Designing a minibinder for a helix-turn-helix protein

The binder covered a long loop and neighbouring helices on a DNA-binding HTH domain-containing protein from Sphingomonadaceae, a surface that mixed hydrophobic side chains with charged ones. The binder had 79 residues and met this surface with two helices. All structures and verdicts on binding here were computed, not measured.

Target sequence: MAQGAAISVEDLAFATGETAPITLPPANTTLEEEVTALERRRILEALERNGHNHTHTARDLGLSRVGLLKKVDRMGLR

Starting binder: SNLSPASRRLIRIYMGFYRANQRNYKRALRRFKLYLRAIKKEKDGTRRRDYIILARNARAYLRRARRVKRKLLAAIAAA

Predicted structure:
């Protein structure tokens, strides 16, 4: 939430990390783990918005249907 | 300067938040630098785009943390 000069409750929550919309990864998280997690989130969100229809989801993500199926299988997302 | 007990308590509370904010700022800065290096080195376009997304998120975090720092320092000074 945008704030003026005064400290707000939202600022204090941010300072502790309790409600930040953007969170830091856990300590020890590798860059590979972060990229995989981001990809997983993108695919899950696309599956949900497309009713888990793989053809529509692949189109939405700009992937081939086979490409999506390989990612879904690798990630255990069925 | 001669501070009341109420002011001393308030300063202690805000210093706690300040220290937490600065700890998180330093972590975000380290991650931001790692993402920038990864962007330079990554040959795969899809993976490079993901590092760019992560860098943008870290940058947004850094901007907010800097603003919160200023507000906390001002609150401490006014206490």
């Amino acid at each position: 939430m945008a704030q003026g000069a005064a400290i707000s409750v939202e600022d204090l929550a941010f300072a502790t990390g309790e409600t930040a919309p953007i969170t830091l990864p856990p300590a020890n998280t590798t860059l590979e783990e972060e990229v995989t997690a981001l990809e997983r989130r993108r695919i899950l969100e696309a599956l949900e918005r497309n009713g888990h229809n793989h053809t529509h989801t692949a189109r939405d993500l700009g992937l081939s249907r086979v490409g999506l199926l390989k990612k879904v299988d690798r990630m255990g997302l069925r | 300067s001669n501070l009341s007990p109420a002011s001393r308590r308030l300063i202690r509370i805000y210093m706690g938040f300040y220290r937490a904010n600065q700890r998180n700022y330093k972590r975000a800065l380290r991650r931001f630098k790692l993402y920038l290096r990864a962007i330079k080195k990554e040959k795969d376009g899809t993976r490079r785009r993901d590092y760019i997304i992560l860098a943008r998120n870290a940058r947004a975090y850094l901007r907010r943390a800097r603003r919160v720092k200023r507000k906390l320092l001002a609150a401490i000074a006014a206490a």

Each round made one or more swaps in the parent sequence, meaning the best binder up to that point.

1. N24V came out behind in the prediction. In the binder's first helix, Asn24 had hydrogen-bonded to the backbone of target Ala15. Valine, whose side chain cannot form that bond, lay against target Phe14 instead, and binder Phe17 lost contact with Ala15. The swap was dropped.

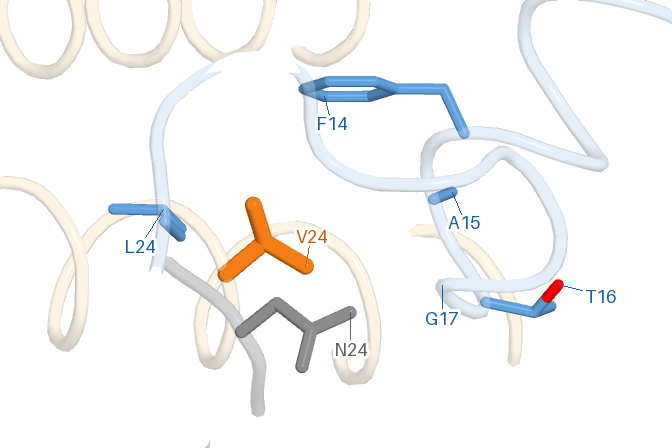
N24V beside target Phe14, Ala15 and Thr16, with the old side chain gray, the new one orange and the target's residues blue. The close-ups each come from a single predicted structure, whose polar contacts are dashed; the text follows the consensus of the predictions, so the two can differ.

2. Y51K/I53G/Y61M gave a predicted loss and was discarded. Along the second helix, Tyr51 had covered target Leu31 and Val35, Ile53 had met target Leu38, and Tyr61 had rested on target Phe14, Ile22 and Leu24. The variant could not be placed reliably. Lost hydrophobic packing was a plausible cause, though no single swap could be blamed.

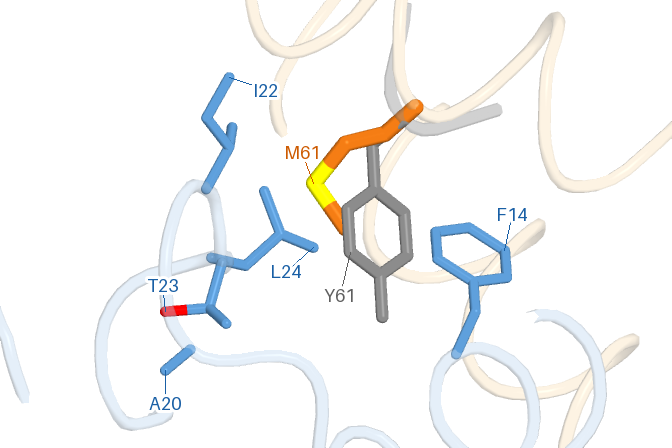
Y61M near target Phe14, Ile22 and Leu24.

3. N24L left predicted affinity about level, and the parent sequence stood. Leucine gave up the bond to target Ala15 but reached target Thr16 and Leu24. Since valine had also lacked that bond, leucine's different packing may have supplied compensation that valine's did not.

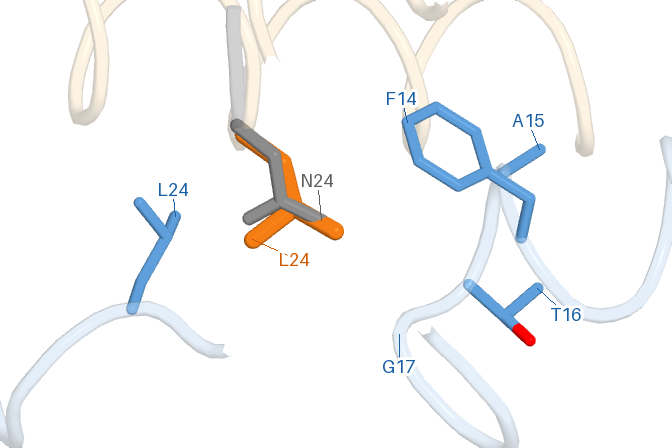
N24L near target Ala15, Thr16 and Leu24.

4. With R27F/R31I, the modelled interaction got weaker. Phe27 kept contact with target Leu24 but lost arginine's bond to the target Pro25 backbone. Ile31 only grazed that proline, forfeiting a hydrogen bond to the target Thr29 backbone and a salt bridge with target Glu34. This stretch appeared to need polar partners, and both arginines stayed.

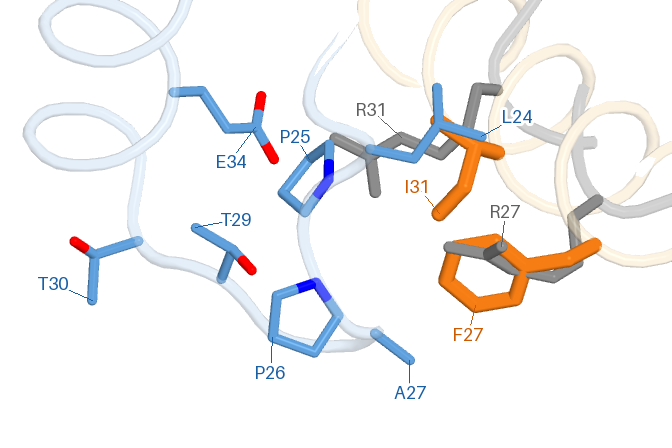
R27F/R31I beside target Leu24, Pro25, Thr29 and Glu34.

5. R31T/D50H made the design less likely to bind, by the model. Thr31 still touched target Pro25, and His50 still met target Val35 and Leu38. However, the salt bridges to target Glu34 and Arg42 were gone, as was the bond to target Thr29. Either swap could have been responsible, and neither was kept.

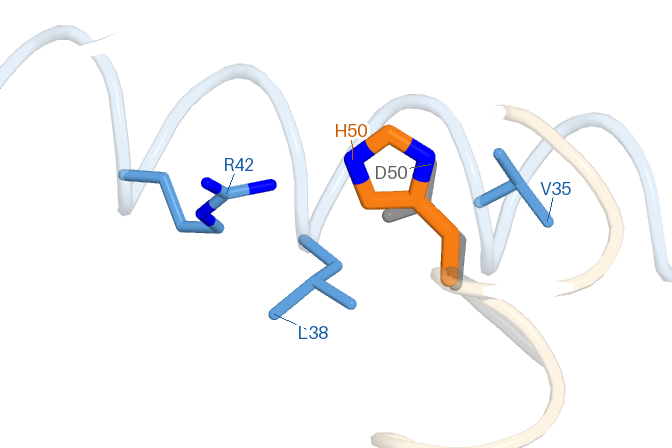
D50H near target Val35, Leu38 and Arg42.

6. Predicted affinity fell with Y14L/R64K/V68Y, which was set aside. Binder Tyr14 had contacted target Ile7, while binder Arg64 and Val68 had lain against target Phe14. A bulky tyrosine at 68 might have crowded that ring, but the model found no dependable arrangement against which to check the idea.

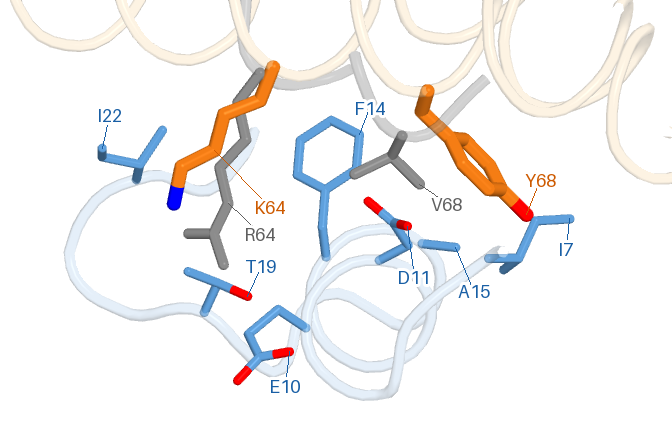
R64K/V68Y near target Ile7, Asp11 and Phe14.

7. A28G/A60K/L72E finished behind the parent sequence in the prediction. Gly28 nearly lost touch with target Leu24, position 60 still only skimmed target Ile22, and Glu72 put a charge against target Ile7. Glycine's poor helix propensity or that charge may have outweighed new salt bridges to target Glu39 and Lys71. The swaps were dropped.

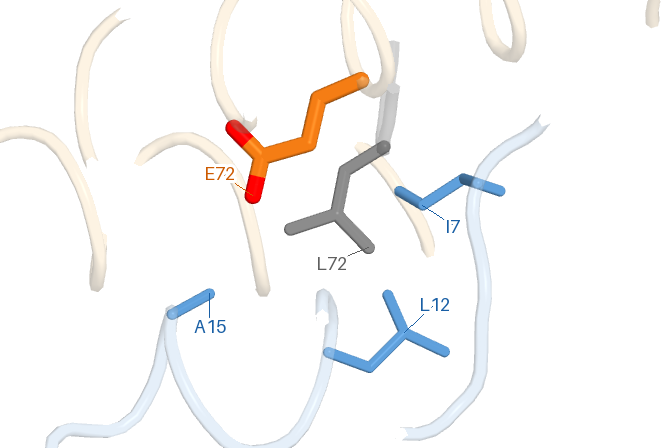
L72E near target Ile7, Leu12 and Ala15.

8. D50K/K71Y/A75L weakened the modelled interaction and was not retained. Lys50 lost the salt bridge to target Arg42. Tyr71 kept contact with target Ile7 but surrendered the bridge to target Asp11 and contacts along target Gly4 to Ala6. Closer packing of binder Leu75 against that isoleucine apparently did not make up the difference.

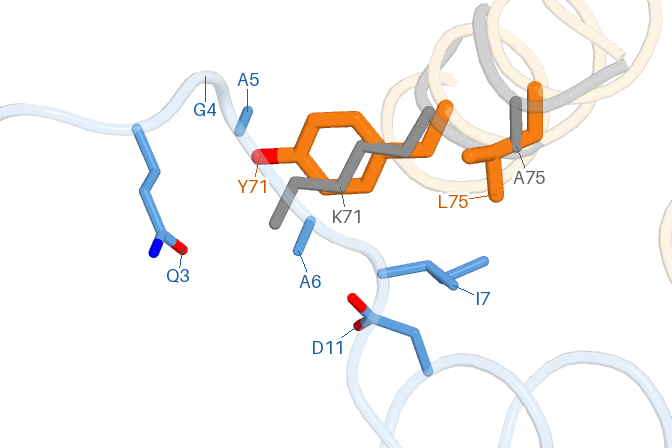
K71Y/A75L beside target Gly4, Ala5, Ala6, Ile7 and Asp11.

9. Q22L/A28V/R49Y brought a predicted gain and became the parent sequence. Position 22 had no lasting target contact before or after. Val28 lightly brushed target Leu24 and Pro25, whereas alanine had sat against the leucine. Tyr49 leaned on target Arg42, a new contact, and binder Asn24 and Arg31 gained packing too. The credit could not be assigned to one swap.

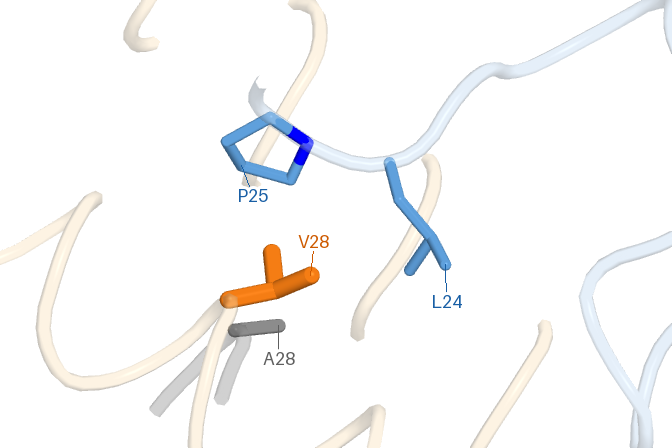
A28V beside target Leu24 and Pro25.

10. Predicted affinity rose with D50A/Y51L, and both swaps were carried forward. Ala50 gave up the salt bridge to target Arg42 and nestled against target Val35 and Leu38. Leu51 kept tyrosine's contact with target Val35 and added target Leu31. Nearby, binder Thr46 gained hydrogen bonds to target Glu39 and Lys71. The smaller nonpolar pair may have let the helix settle more closely.

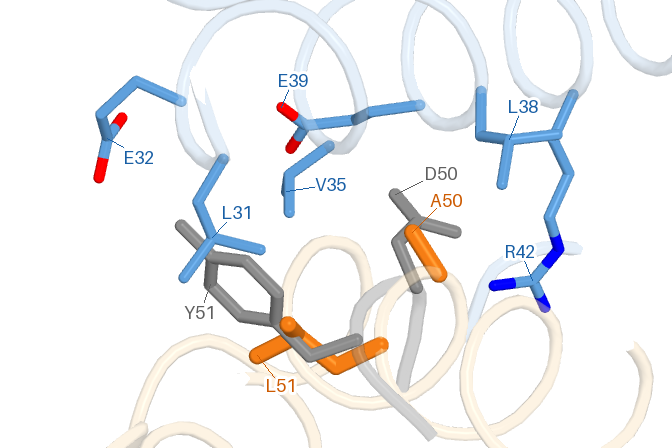
D50A/Y51L near target Leu31, Val35, Leu38 and Arg42.

11. R56K/R70K made no appreciable difference to the prediction. Neither second-helix position held a steady target contact before or after, and both stayed positively charged, which probably explained the tolerance. The parent sequence was unchanged.

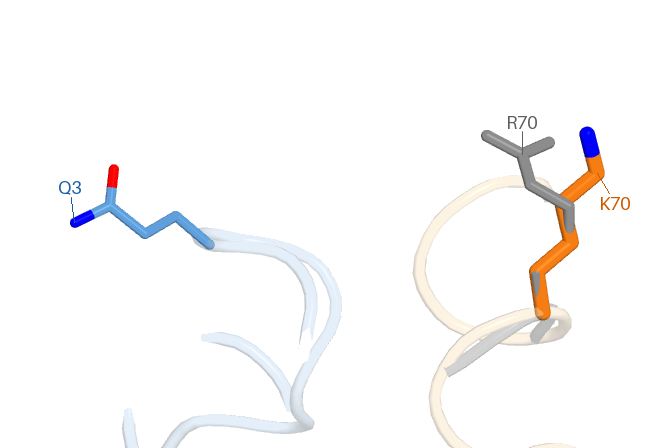
R70K with target Gln3.

12. R47M caused a large predicted loss. Near the start of the second helix, Arg47 had formed a salt bridge with target Glu32 while lying against target Val35. Methionine preserved that packing and also touched target Glu39, but carried no charge. This lone swap pointed to the salt bridge as important, and arginine was retained.

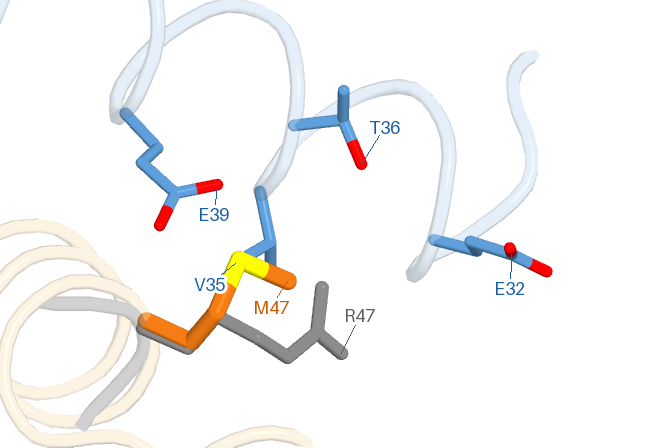
R47M near target Glu32, Val35 and Glu39.

13. Y49R came out ahead in the prediction and entered the parent sequence. The restored arginine lay against target Arg42 as tyrosine had, now with like charges close together, so its own contacts did not explain the gain. The benefit may have been indirect: binder Arg31 added a bond to the target Thr30 backbone, and binder Ile53 reached Arg42. The reversal also suggested that tyrosine had not driven the gain in round 9.

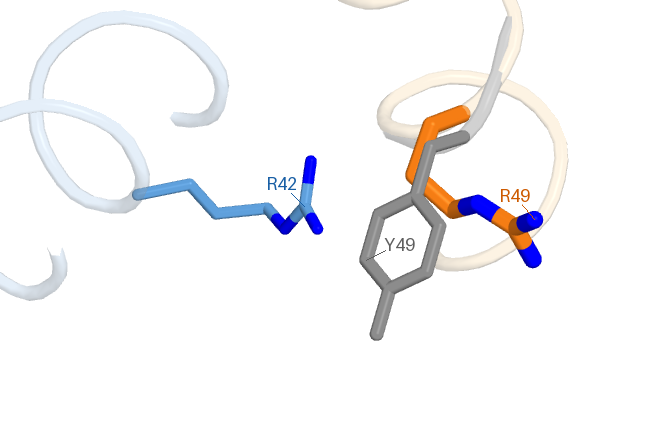
Y49R beside target Arg42.

14. R31A/R47L/R49S left the design far less likely to bind, by the model, and was rejected. No trustworthy placement emerged. The swaps removed the arginines that had paired with target Glu34 and Glu32 and flanked target Arg42. The result agreed with rounds 4, 5 and 12 without separating the contributions.

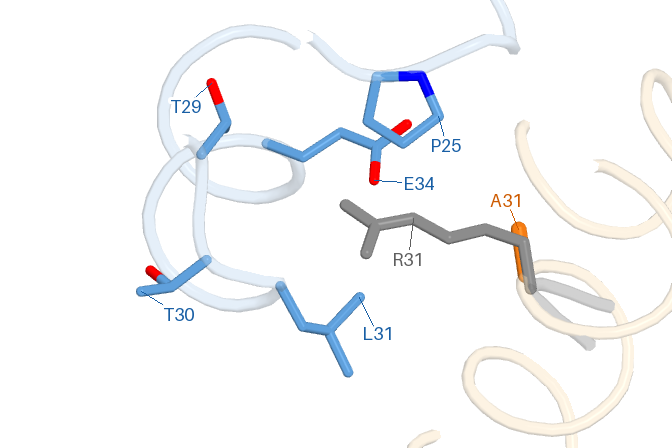
R31A near target Pro25, Thr29, Thr30 and Glu34.

15. With T46Y, predicted affinity fell sharply. Tyrosine kept threonine's packing and extended it to target Arg42, Ile43 and Leu61, but lost the hydrogen bonds to target Glu39 and Lys71. A small, well-placed hydroxyl seemed worth more here than broad contact, and Thr46 stayed.

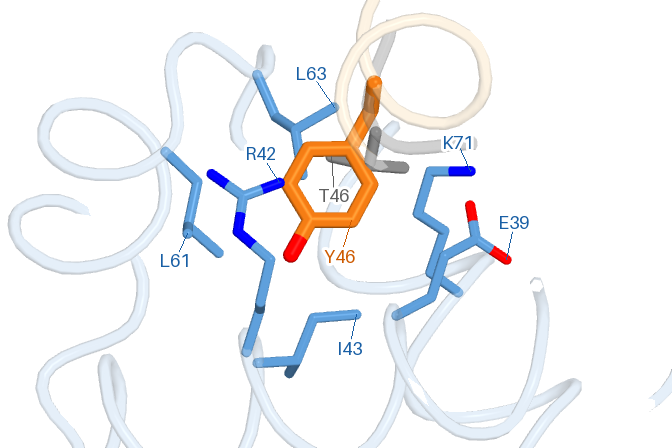
T46Y among target Glu39, Arg42, Ile43, Leu61, Leu63 and Lys71.

16. A75M was roughly neutral in the prediction and was not adopted. Near the binder's C-terminus, methionine made fuller contact with target Ile7 than alanine had, while binder Arg31 lost its bond to target Thr30. Extra packing at this edge brought no evident net benefit.

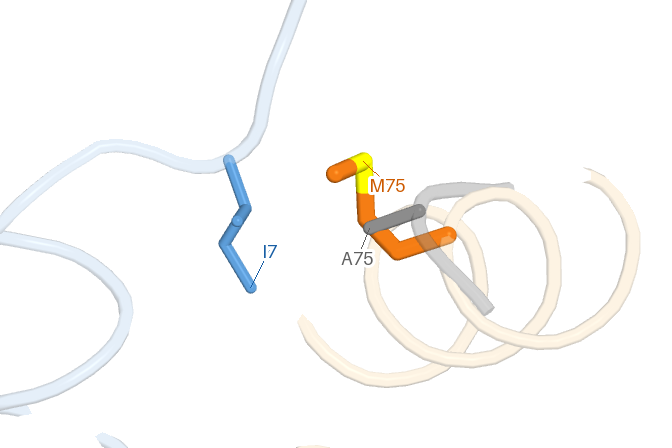
A75M beside target Ile7.

17. Y35K/A50Y/Y61S made the modelled interaction much weaker and was discarded. Lys35 traded a hydrogen bond with target Glu34 for a salt bridge, and Tyr50 spread across target Val35, Leu38, Glu39 and Arg42. Ser61 scarcely reached target Phe14 and Ile22 and lost target Thr23 and Leu24. Missing aromatic cover at 61 and crowding at 50 were both possible causes.

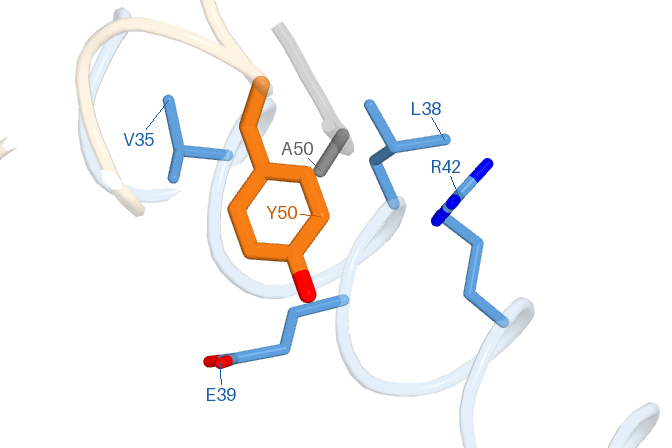
A50Y near target Val35, Leu38, Glu39 and Arg42.

18. A60G left the modelled interaction essentially unchanged. Alanine and glycine alike made only glancing contact with target Ile22, so the lost methyl group probably mattered little to the interface. The parent sequence kept alanine.

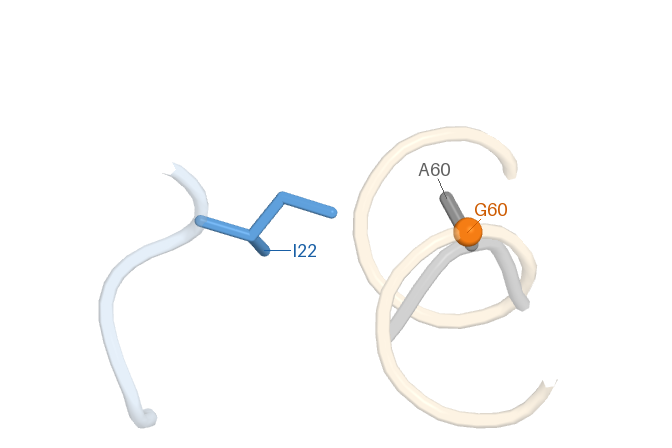
A60G beside target Ile22.

The best design came from round 13 and stood far ahead of the start in the prediction. It carried Q22L/A28V/D50A/Y51L, with position 49 back at its original arginine.

Final binder: SNLSPASRRLIRIYMGFYRANLRNYKRVLRRFKLYLRAIKKEKDGTRRRALIILARNARAYLRRARRVKRKLLAAIAAA

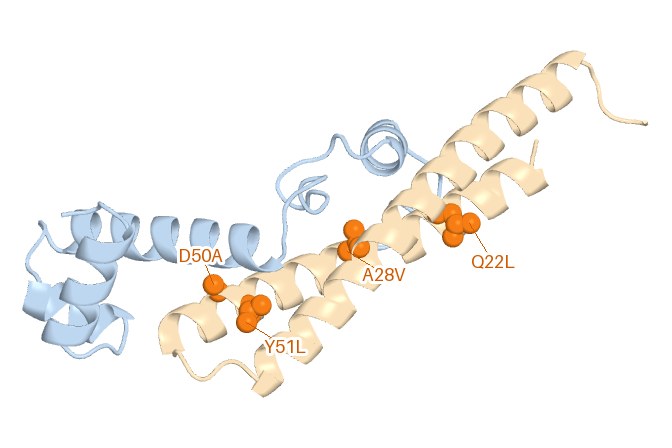
The final complex, with the target pale blue, the binder pale orange and side chains that differ from the start as orange spheres.

The predictions favored a binder with compact hydrophobic packing bordered by specific polar contacts. Against target Val35 and Leu38, they preferred Ala50 and Leu51 as a pair, with binder Ile53 and Leu54 alongside. Single swaps gave the clearest support for a positive Arg47 opposite target Glu32 and a small, hydrogen-bonding Thr46 by target Glu39 and Lys71. They also favored arginine over tyrosine at 49.

Evidence from combined swaps was less direct. It supported binder Arg27 and Arg31 along the target's loop backbone and Glu34, an aromatic Tyr61 over target Phe14 and Ile22, and binder Lys71 and Leu72 by target Asp11 and Ile7. The changes to avoid, by the model, were trading the polar anchors for hydrophobic bulk, placing valine at binder position 24 and, less certainly, enlarging position 50 or shrinking position 61.